The binder covers a surface of two helices and their neighboring loops and strands on a ClpS core domain-containing adaptor protein from Lentisphaerae bacterium RIFOXYA12_FULL_48_11. All structures and binding effects described here are computed, not measured.

Target sequence: MATISNNPAITVDISSAVKPEDMYQVILWNDDHNEAFFVVRCLMQVFNHDSPLAIKIMLEANNNGKAIAEVEGAESAKLHGEQMQSFGLTVTVEKI

Starting minibinder, 79 residues: FYLGDGKDNAEDLQLLQSFVDSLESIDDDGDDDDFEKARNKFKAKINEAGPSWSEETKEDLLEMLDLLIEEYRRRRRRA

In silico complex, binder last:
């Protein structure tokens, strides 16, 4: 336990984490009951998007029926999808 | 999605799309004065739509415009 030998190897353990190959799309769907500015604020709050990107995502969903709000790992995508859903937005999480 | 009370929807979000497109075109070669001119131009367009849009719709568009302008100015100050 307390056997200290060579210092430079002390940082190895964390880099052996499991592979991040499973990515998910958080997809925002258009609806007719949410106000556009509210959607923009949710995108900025949940995903930390800046205003141009959040507005573009909202507009794409409005114009095309859906838009990708973010691509991220499984746990983050599930969390952020549930946050958006708690605001009353229609969001799905789909594996790429 | 809708702006305001949802009854003024003729092309209001299309105007917002044009804000984004115009401001992106300025971002590359413009300066703070160009953003201020664009802001005033779009504010005038929003106000000229008065009979067609509710005050709530105009306020939402103005707030979105201000969010956009502030972000582009922030990018230039940090670049």

The binder's Phe1 sits among the target's Leu28, Ala36, Val39, Met58 and Ala61, while its backbone hydrogen bonds to Asn30, Asp31 and Asn62. Binder helix 1 lies along target Ile55, Lys56 and Leu59, and helix 3 runs from target Phe37 to Asp50, Ser51 and Pro52. Each mutant is made from, and compared with, the baseline, the best design so far.

Change: glutamine in place of Asp60 and lysine in place of Leu67, both in helix 3. Predicted verdict: destabilizing for binding. Gln60 removes a negative charge near the target's Glu35 but finds no lasting partner. Leu67 rests against target Phe37 and bonds to Ser51 through its backbone, whereas Lys67 only grazes Ser51. Losing nonpolar cover for the ring may outweigh any relief of repulsion. The starting design remains the baseline.

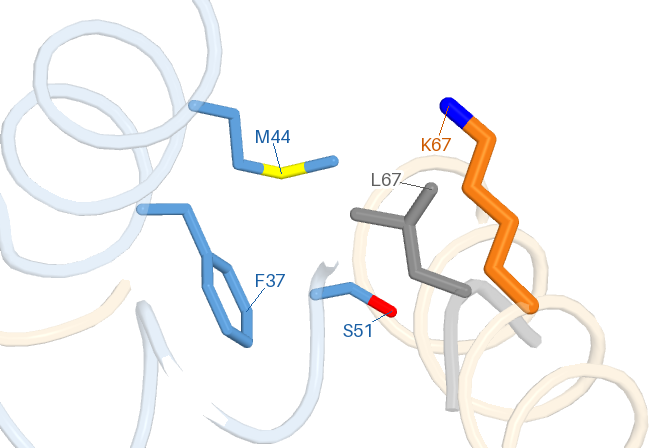
Lysine (new, orange) in place of Leu67 (old, gray), with target Phe37, Met44 and Ser51 in blue. Throughout, dashed lines are the polar contacts of just the one model drawn; the text goes by what most predictions agree on, which may be fewer bonds.

Introduced together, arginine in place of Tyr2, methionine in place of Leu13 and aspartate in place of Glu71 are a predicted improvement for binding. In the N-terminal loop, Arg2 keeps the backbone bonds to target Asn34 and Ala36, and adds a salt bridge to Glu35 and a hydrogen bond to the His33 backbone. In helix 1, Met13 trades target Leu59 for Met58 and Asn62. In helix 3, the shorter Asp71 hydrogen bonds to both the side chain and backbone of target Ser51, and the charge conflict with Asp50 is no longer seen. Any of the three could contribute, and all enter the baseline.

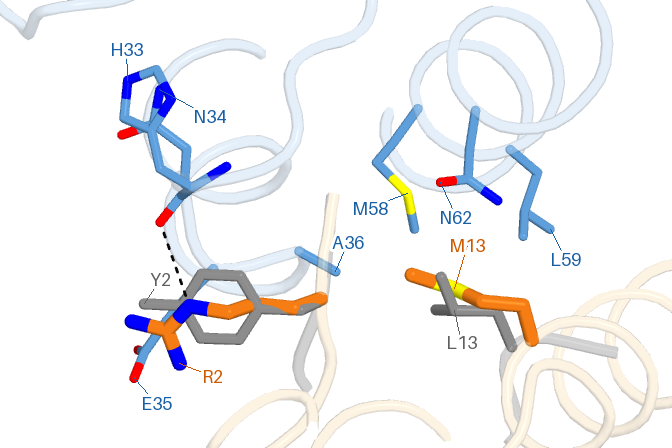
Arginine in place of Tyr2 and methionine in place of Leu13, with target His33, Glu35, Met58 and Asn62.

The mutant with glutamine in place of Met13 and tryptophan in place of both Leu68 and Tyr72 is predicted to perform far worse than the baseline. Polar Gln13 gives up target Met58 and only brushes Asn62 and Asn63. In helix 3, Trp68 still reaches target Pro52 and Ile55, but Trp72 loses Pro52, as does the binder's Arg75. Two bulky rings may be more than this patch accommodates.

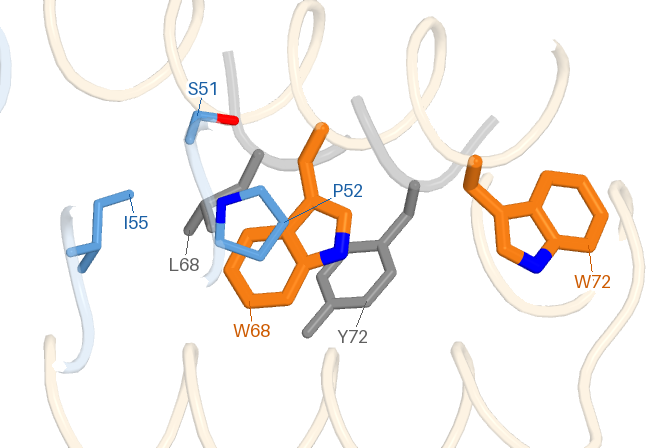
Tryptophan in place of Leu68 and Tyr72, with target Ser51, Pro52 and Ile55.

With asparagine in place of Phe1 and isoleucine in place of Glu63, the binder shows much poorer predicted binding. Asn1 keeps none of the phenylalanine's nonpolar contacts or backbone bonds. The binder adopts a different pose, in which position 63 of helix 3 meets target Leu59 instead of Phe37. A small polar side chain probably cannot anchor the N-terminus in the hydrophobic pocket, though the mutations are not tested apart.

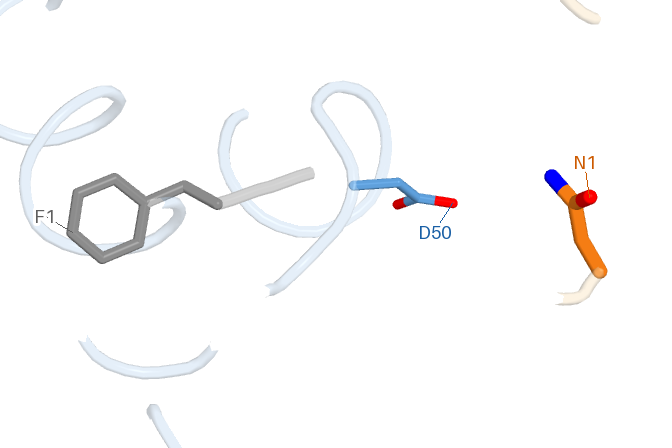
Asparagine in place of Phe1, with target Asp50 and the old binder overlaid on the new pose.

Change: lysine in place of Leu68 and glutamine in place of Arg75. Predicted verdict: strongly destabilizing. Lys68 abandons target Pro52 and Ile55, and Gln75, further along helix 3, loses both Pro52 and the salt bridge to Asp50. The binder's Leu67 also lets go of target Met44 and Ser51. Removing a nonpolar contact and a charge pair together seems to release this end of the helix.

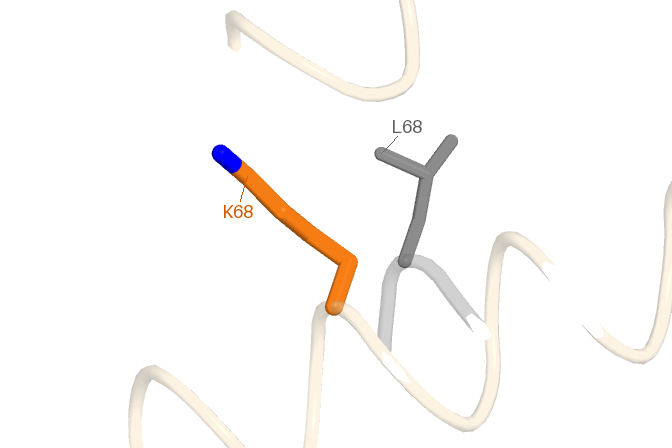
Lysine in place of Leu68, with the old binder overlaid on the new pose and no target residue near enough to draw.

Introduced into the N-terminal loop, phenylalanine in place of Leu3 and proline in place of Gly4 are a computed improvement. The local contacts hardly explain it: Phe3 meets target Ala36 as leucine did, and Pro4, like glycine, only skims Glu35. Proline may stiffen the loop in its bound shape. Elsewhere, the binder's Leu68 gains a backbone bond to target Ser51, while Leu67 loses some contact with Met44 and Ser51. Both mutations are carried forward.

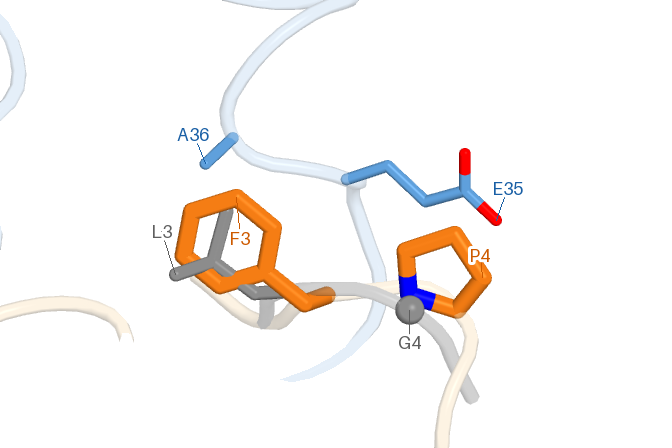
Phenylalanine in place of Leu3 and proline in place of Gly4, with target Glu35 and Ala36.

Against the target, the mutant with methionine in place of Leu16 and isoleucine in place of Leu68 is expected to fare far worse than the baseline. Met16, in helix 1, keeps target Ile55 but exchanges Leu59 for Phe37 and Met58. Ile68 loses target Pro52 and the backbone bond to Ser51. The binder's Asp60, Glu63 and Leu67 all come off target Phe37, suggesting that side-chain shape matters even when the chemistry stays hydrophobic.

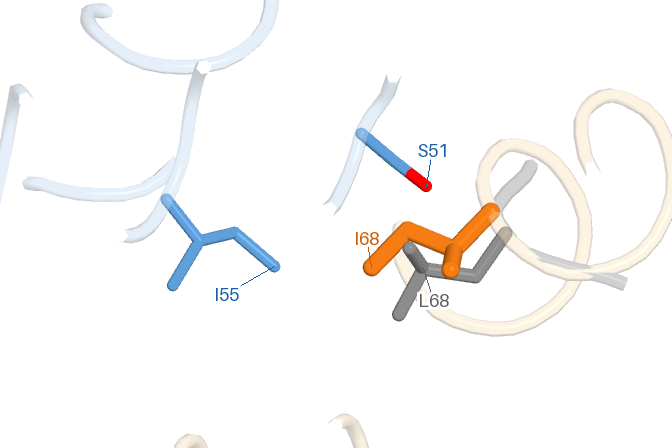
Isoleucine in place of Leu68, with target Ser51 and Ile55 and the old binder overlaid on the new pose.

The mutant with glutamate in place of Arg2 and tryptophan in place of Phe3 shows essentially unchanged predicted binding. In this baseline Arg2 holds target Asn34 and Ala36 through its backbone, without the earlier salt bridge. Glu2 keeps those bonds and lies against His33 and Glu35, while Trp3 still meets Ala36. The tolerated charge reversal suggests that position 2 works mainly through its backbone. Neither mutation is kept.

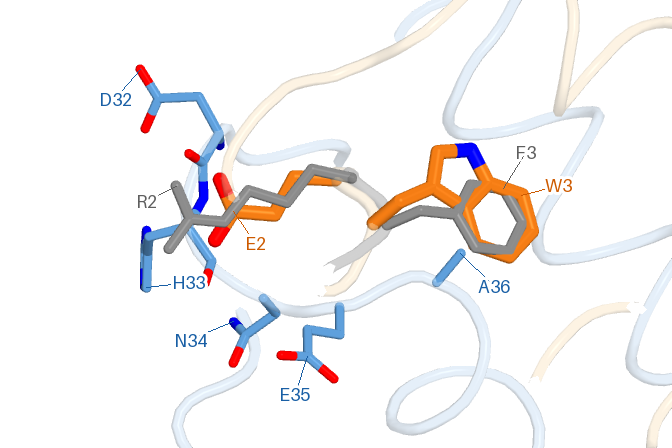
Glutamate in place of Arg2 and tryptophan in place of Phe3, with target His33, Asn34, Glu35 and Ala36.

Change: phenylalanine in place of Met13 and leucine in place of Arg39. Predicted verdict: strongly destabilizing. Met13 now spans target Ala36, Met58, Leu59 and Asn62, and the ring keeps all but Leu59. Binder position 39, in helix 2, is off the interface either way. Farther away, the binder's Leu68, Tyr72 and Arg75 lose links to target Ser51, Pro52 and Asp50, respectively. The local changes do not readily explain these distant losses.

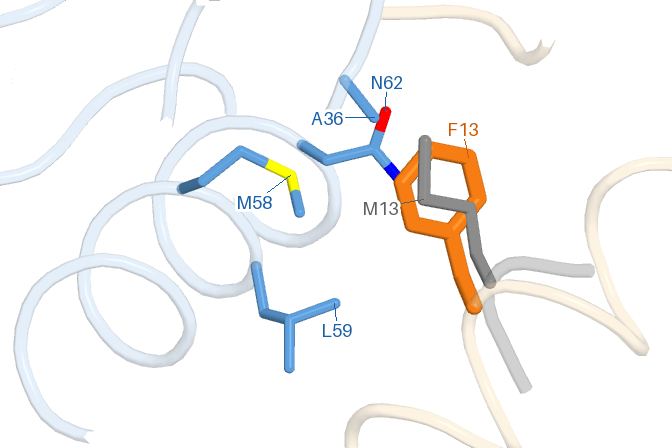
Phenylalanine in place of Met13, with target Ala36, Met58, Leu59 and Asn62.

Together, isoleucine in place of Phe1, histidine in place of Arg2 and tyrosine in place of Met13 are a predicted setback. Ile1 retains backbone bonds to target Asn30 and Asp31, but loses Leu28, Ala61 and the hydrogen bond to Asn62, so it appears to fill the pocket less completely. His2 preserves the backbone bonds at its position, and Tyr13 no longer reaches target Ala36.

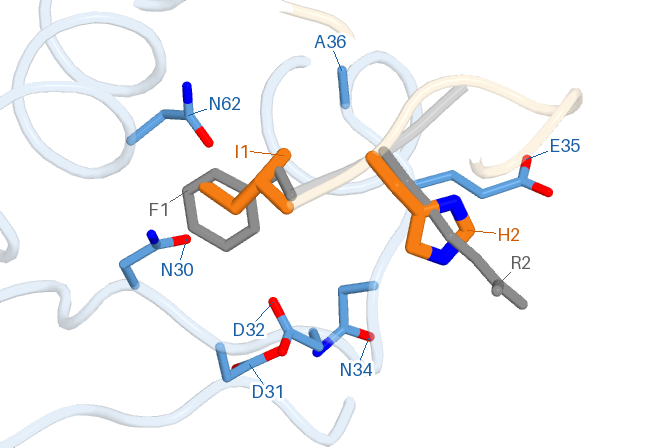
Isoleucine in place of Phe1 and histidine in place of Arg2, with target Asn30, Asp31, Asn34, Ala36 and Asn62.

The mutant with leucine in place of Ile26, methionine in place of Asp60 and alanine in place of Arg75 is computed to perform far worse than the baseline. Loop position 26 stays clear of the target. Met60 removes the charge near target Glu35 but has only a glancing contact with Phe37, which Asp60 rests against. Ala75 can neither pair with target Asp50 nor reach Pro52, a plausible source of the loss. The binder's Met13 also slips off target Ala36 and Met58.

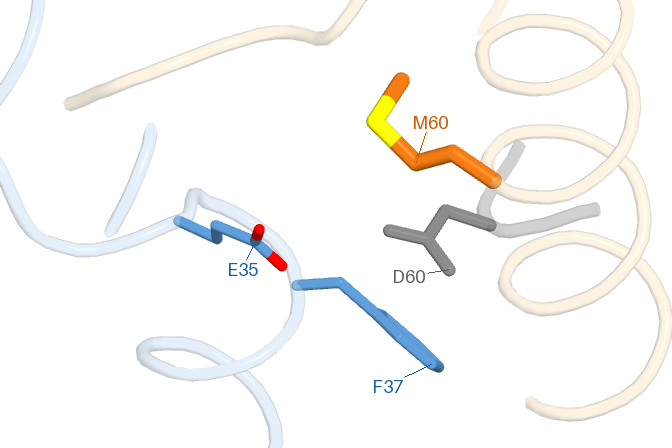
Methionine in place of Asp60, with target Glu35 and Phe37.

With serine in place of Glu24, isoleucine in place of Leu68 and tryptophan in place of Tyr72, predicted binding is much poorer. No reliable bound arrangement emerges, so the new contacts cannot be read. In the baseline, Glu24 of helix 1 forms a salt bridge with target Lys56, which serine cannot reproduce, and the other two residues cover target Pro52. The damage cannot be assigned to one mutation.

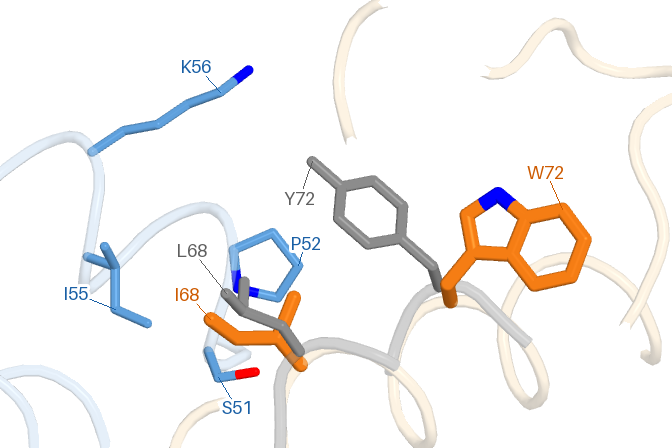
Isoleucine in place of Leu68 and tryptophan in place of Tyr72, overlaid on the earlier design's pose, with target Ser51, Pro52, Ile55 and Lys56.

Change: phenylalanine in place of Leu67 and glutamate in place of Asp71. Predicted verdict: strongly destabilizing. The binder shifts, with Phe67 moving from target Phe37 to Arg41, and Glu71 from Asp50 and Pro52 to Met44. Both positions lose their hydrogen bonds to target Ser51. The larger side chains may not fit where helix 3 previously sat.

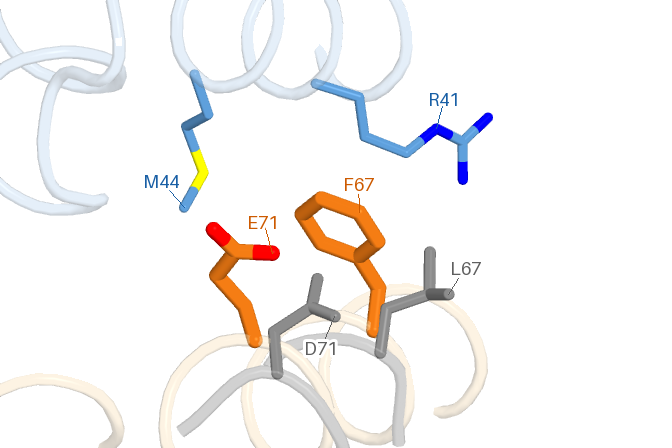
Phenylalanine in place of Leu67 and glutamate in place of Asp71, with target Arg41 and Met44 and the old binder overlaid on the new pose.

Introduced into this binder, leucine in place of Val20 and phenylalanine in place of Tyr72 are a predicted improvement. In helix 1, Val20 touches only target Lys56 in this baseline, while the longer Leu20 also reaches Pro52 and Ile55. Phe72 stays against target Pro52 without the hydroxyl, and the binder's Leu68 adds contact with Ser51. Fuller nonpolar cover around the proline is a likely explanation. The pair joins the baseline.

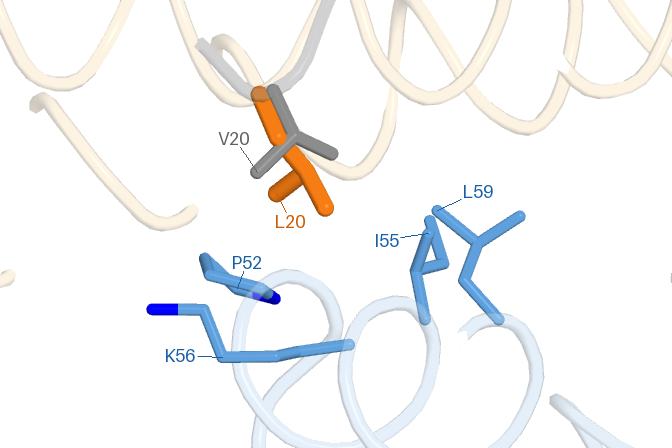
Leucine in place of Val20, with target Pro52, Ile55, Lys56 and Leu59.

The mutant with arginine in place of Glu59 and methionine in place of Asp60 is expected to perform far worse than the baseline. Binder position 59, in helix 3, engages the target in neither form. Met60 keeps target Phe37 and removes the repulsion with Glu35, and the binder's Arg2 gains target Asp32. These contacts do not account for the drop.

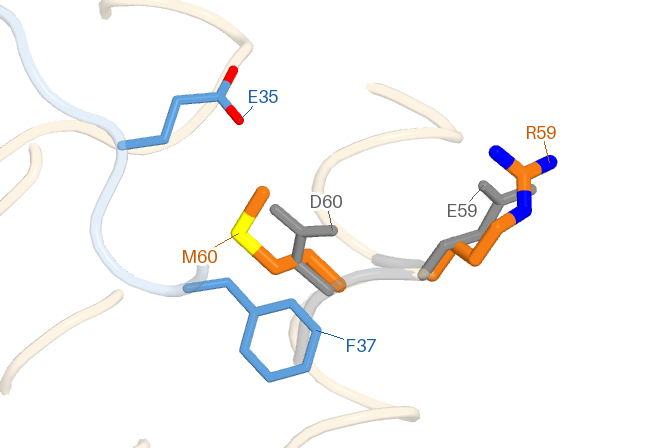
Methionine in place of Asp60, from the mutant with arginine in place of Glu59, with target Glu35 and Phe37.

With arginine in place of Lys43 and methionine in place of Asp60, the binder shows much poorer predicted binding. Position 43, in helix 2, stays off the interface, and Met60 only grazes target Phe37. The binder's Arg2 regains its salt bridge to target Glu35, but the binder's Glu56 approaches that same negative charge. Target Met58 exchanges the binder's Met13 for Phe3. These mixed changes give no clear cause.

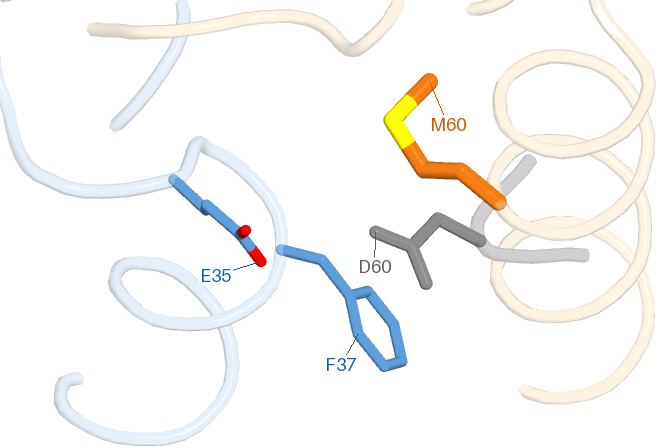
Methionine in place of Asp60, with target Glu35 and Phe37.

Change: proline in place of Asp27, methionine in place of Asp60 and glutamine in place of Ala79. Predicted verdict: destabilizing. Loop positions 27 and 79 remain away from the target. Met60 rests against target Phe37, while the binder's Met64 loses target Ile55. Methionine at 60 is common to several losing mutants, which makes it suspect, although it is never tested alone.

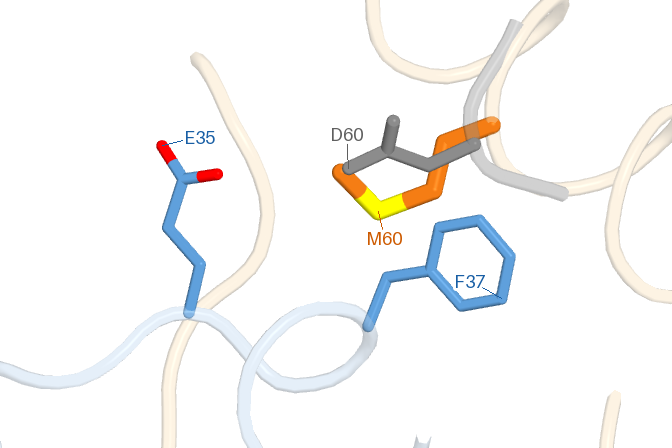
Methionine in place of Asp60, with target Glu35 and Phe37.

The best design overall is the baseline carrying Arg2, Phe3, Pro4, Met13, Leu20, Asp71 and Phe72. It is predicted to bind far better than the starting design, with a confidently modelled interface.

Final sequence: FRFPDGKDNAEDMQLLQSFLDSLESIDDDGDDDDFEKARNKFKAKINEAGPSWSEETKEDLLEMLDLLIEDFRRRRRRA

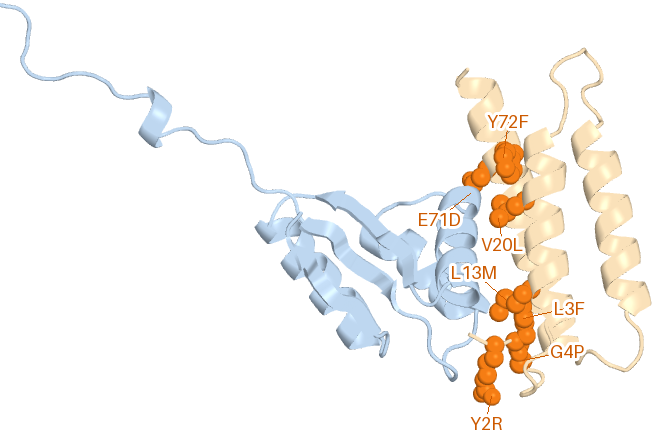
The whole final complex, with the target pale blue, the binder pale orange and side chains that differ from the start as orange spheres.

For this target, the predictions favor phenylalanine at binder position 1, filling the pocket lined by target Leu28, Val39, Met58 and Ala61, with the backbone of positions 1 and 2 bonded to the target's loop and Ala36. The side chains at 2 and 3 appear more forgiving, and proline suits position 4. On helix 1, the favored residues are flexible methionine at 13, leucines at 16 and 20 over target Ile55, and glutamate at 24 opposite target Lys56. On helix 3, they are Leu67 against target Phe37, Leu68 and Phe72 around Pro52, a short aspartate at 71 bonding to Ser51, and arginine at 75 pairing with Asp50.

With the caution that every mutation is tested in combination, the predictions argue against asparagine or isoleucine at binder position 1, polar or aromatic residues at 13, lysine or phenylalanine at 67, lysine, isoleucine or tryptophan at 68, tryptophan at 72, and loss of the arginine at 75. They also favor leaving the binder's Asp60 alone: despite its nearness to target Glu35, no mutant that neutralizes it improves predicted binding.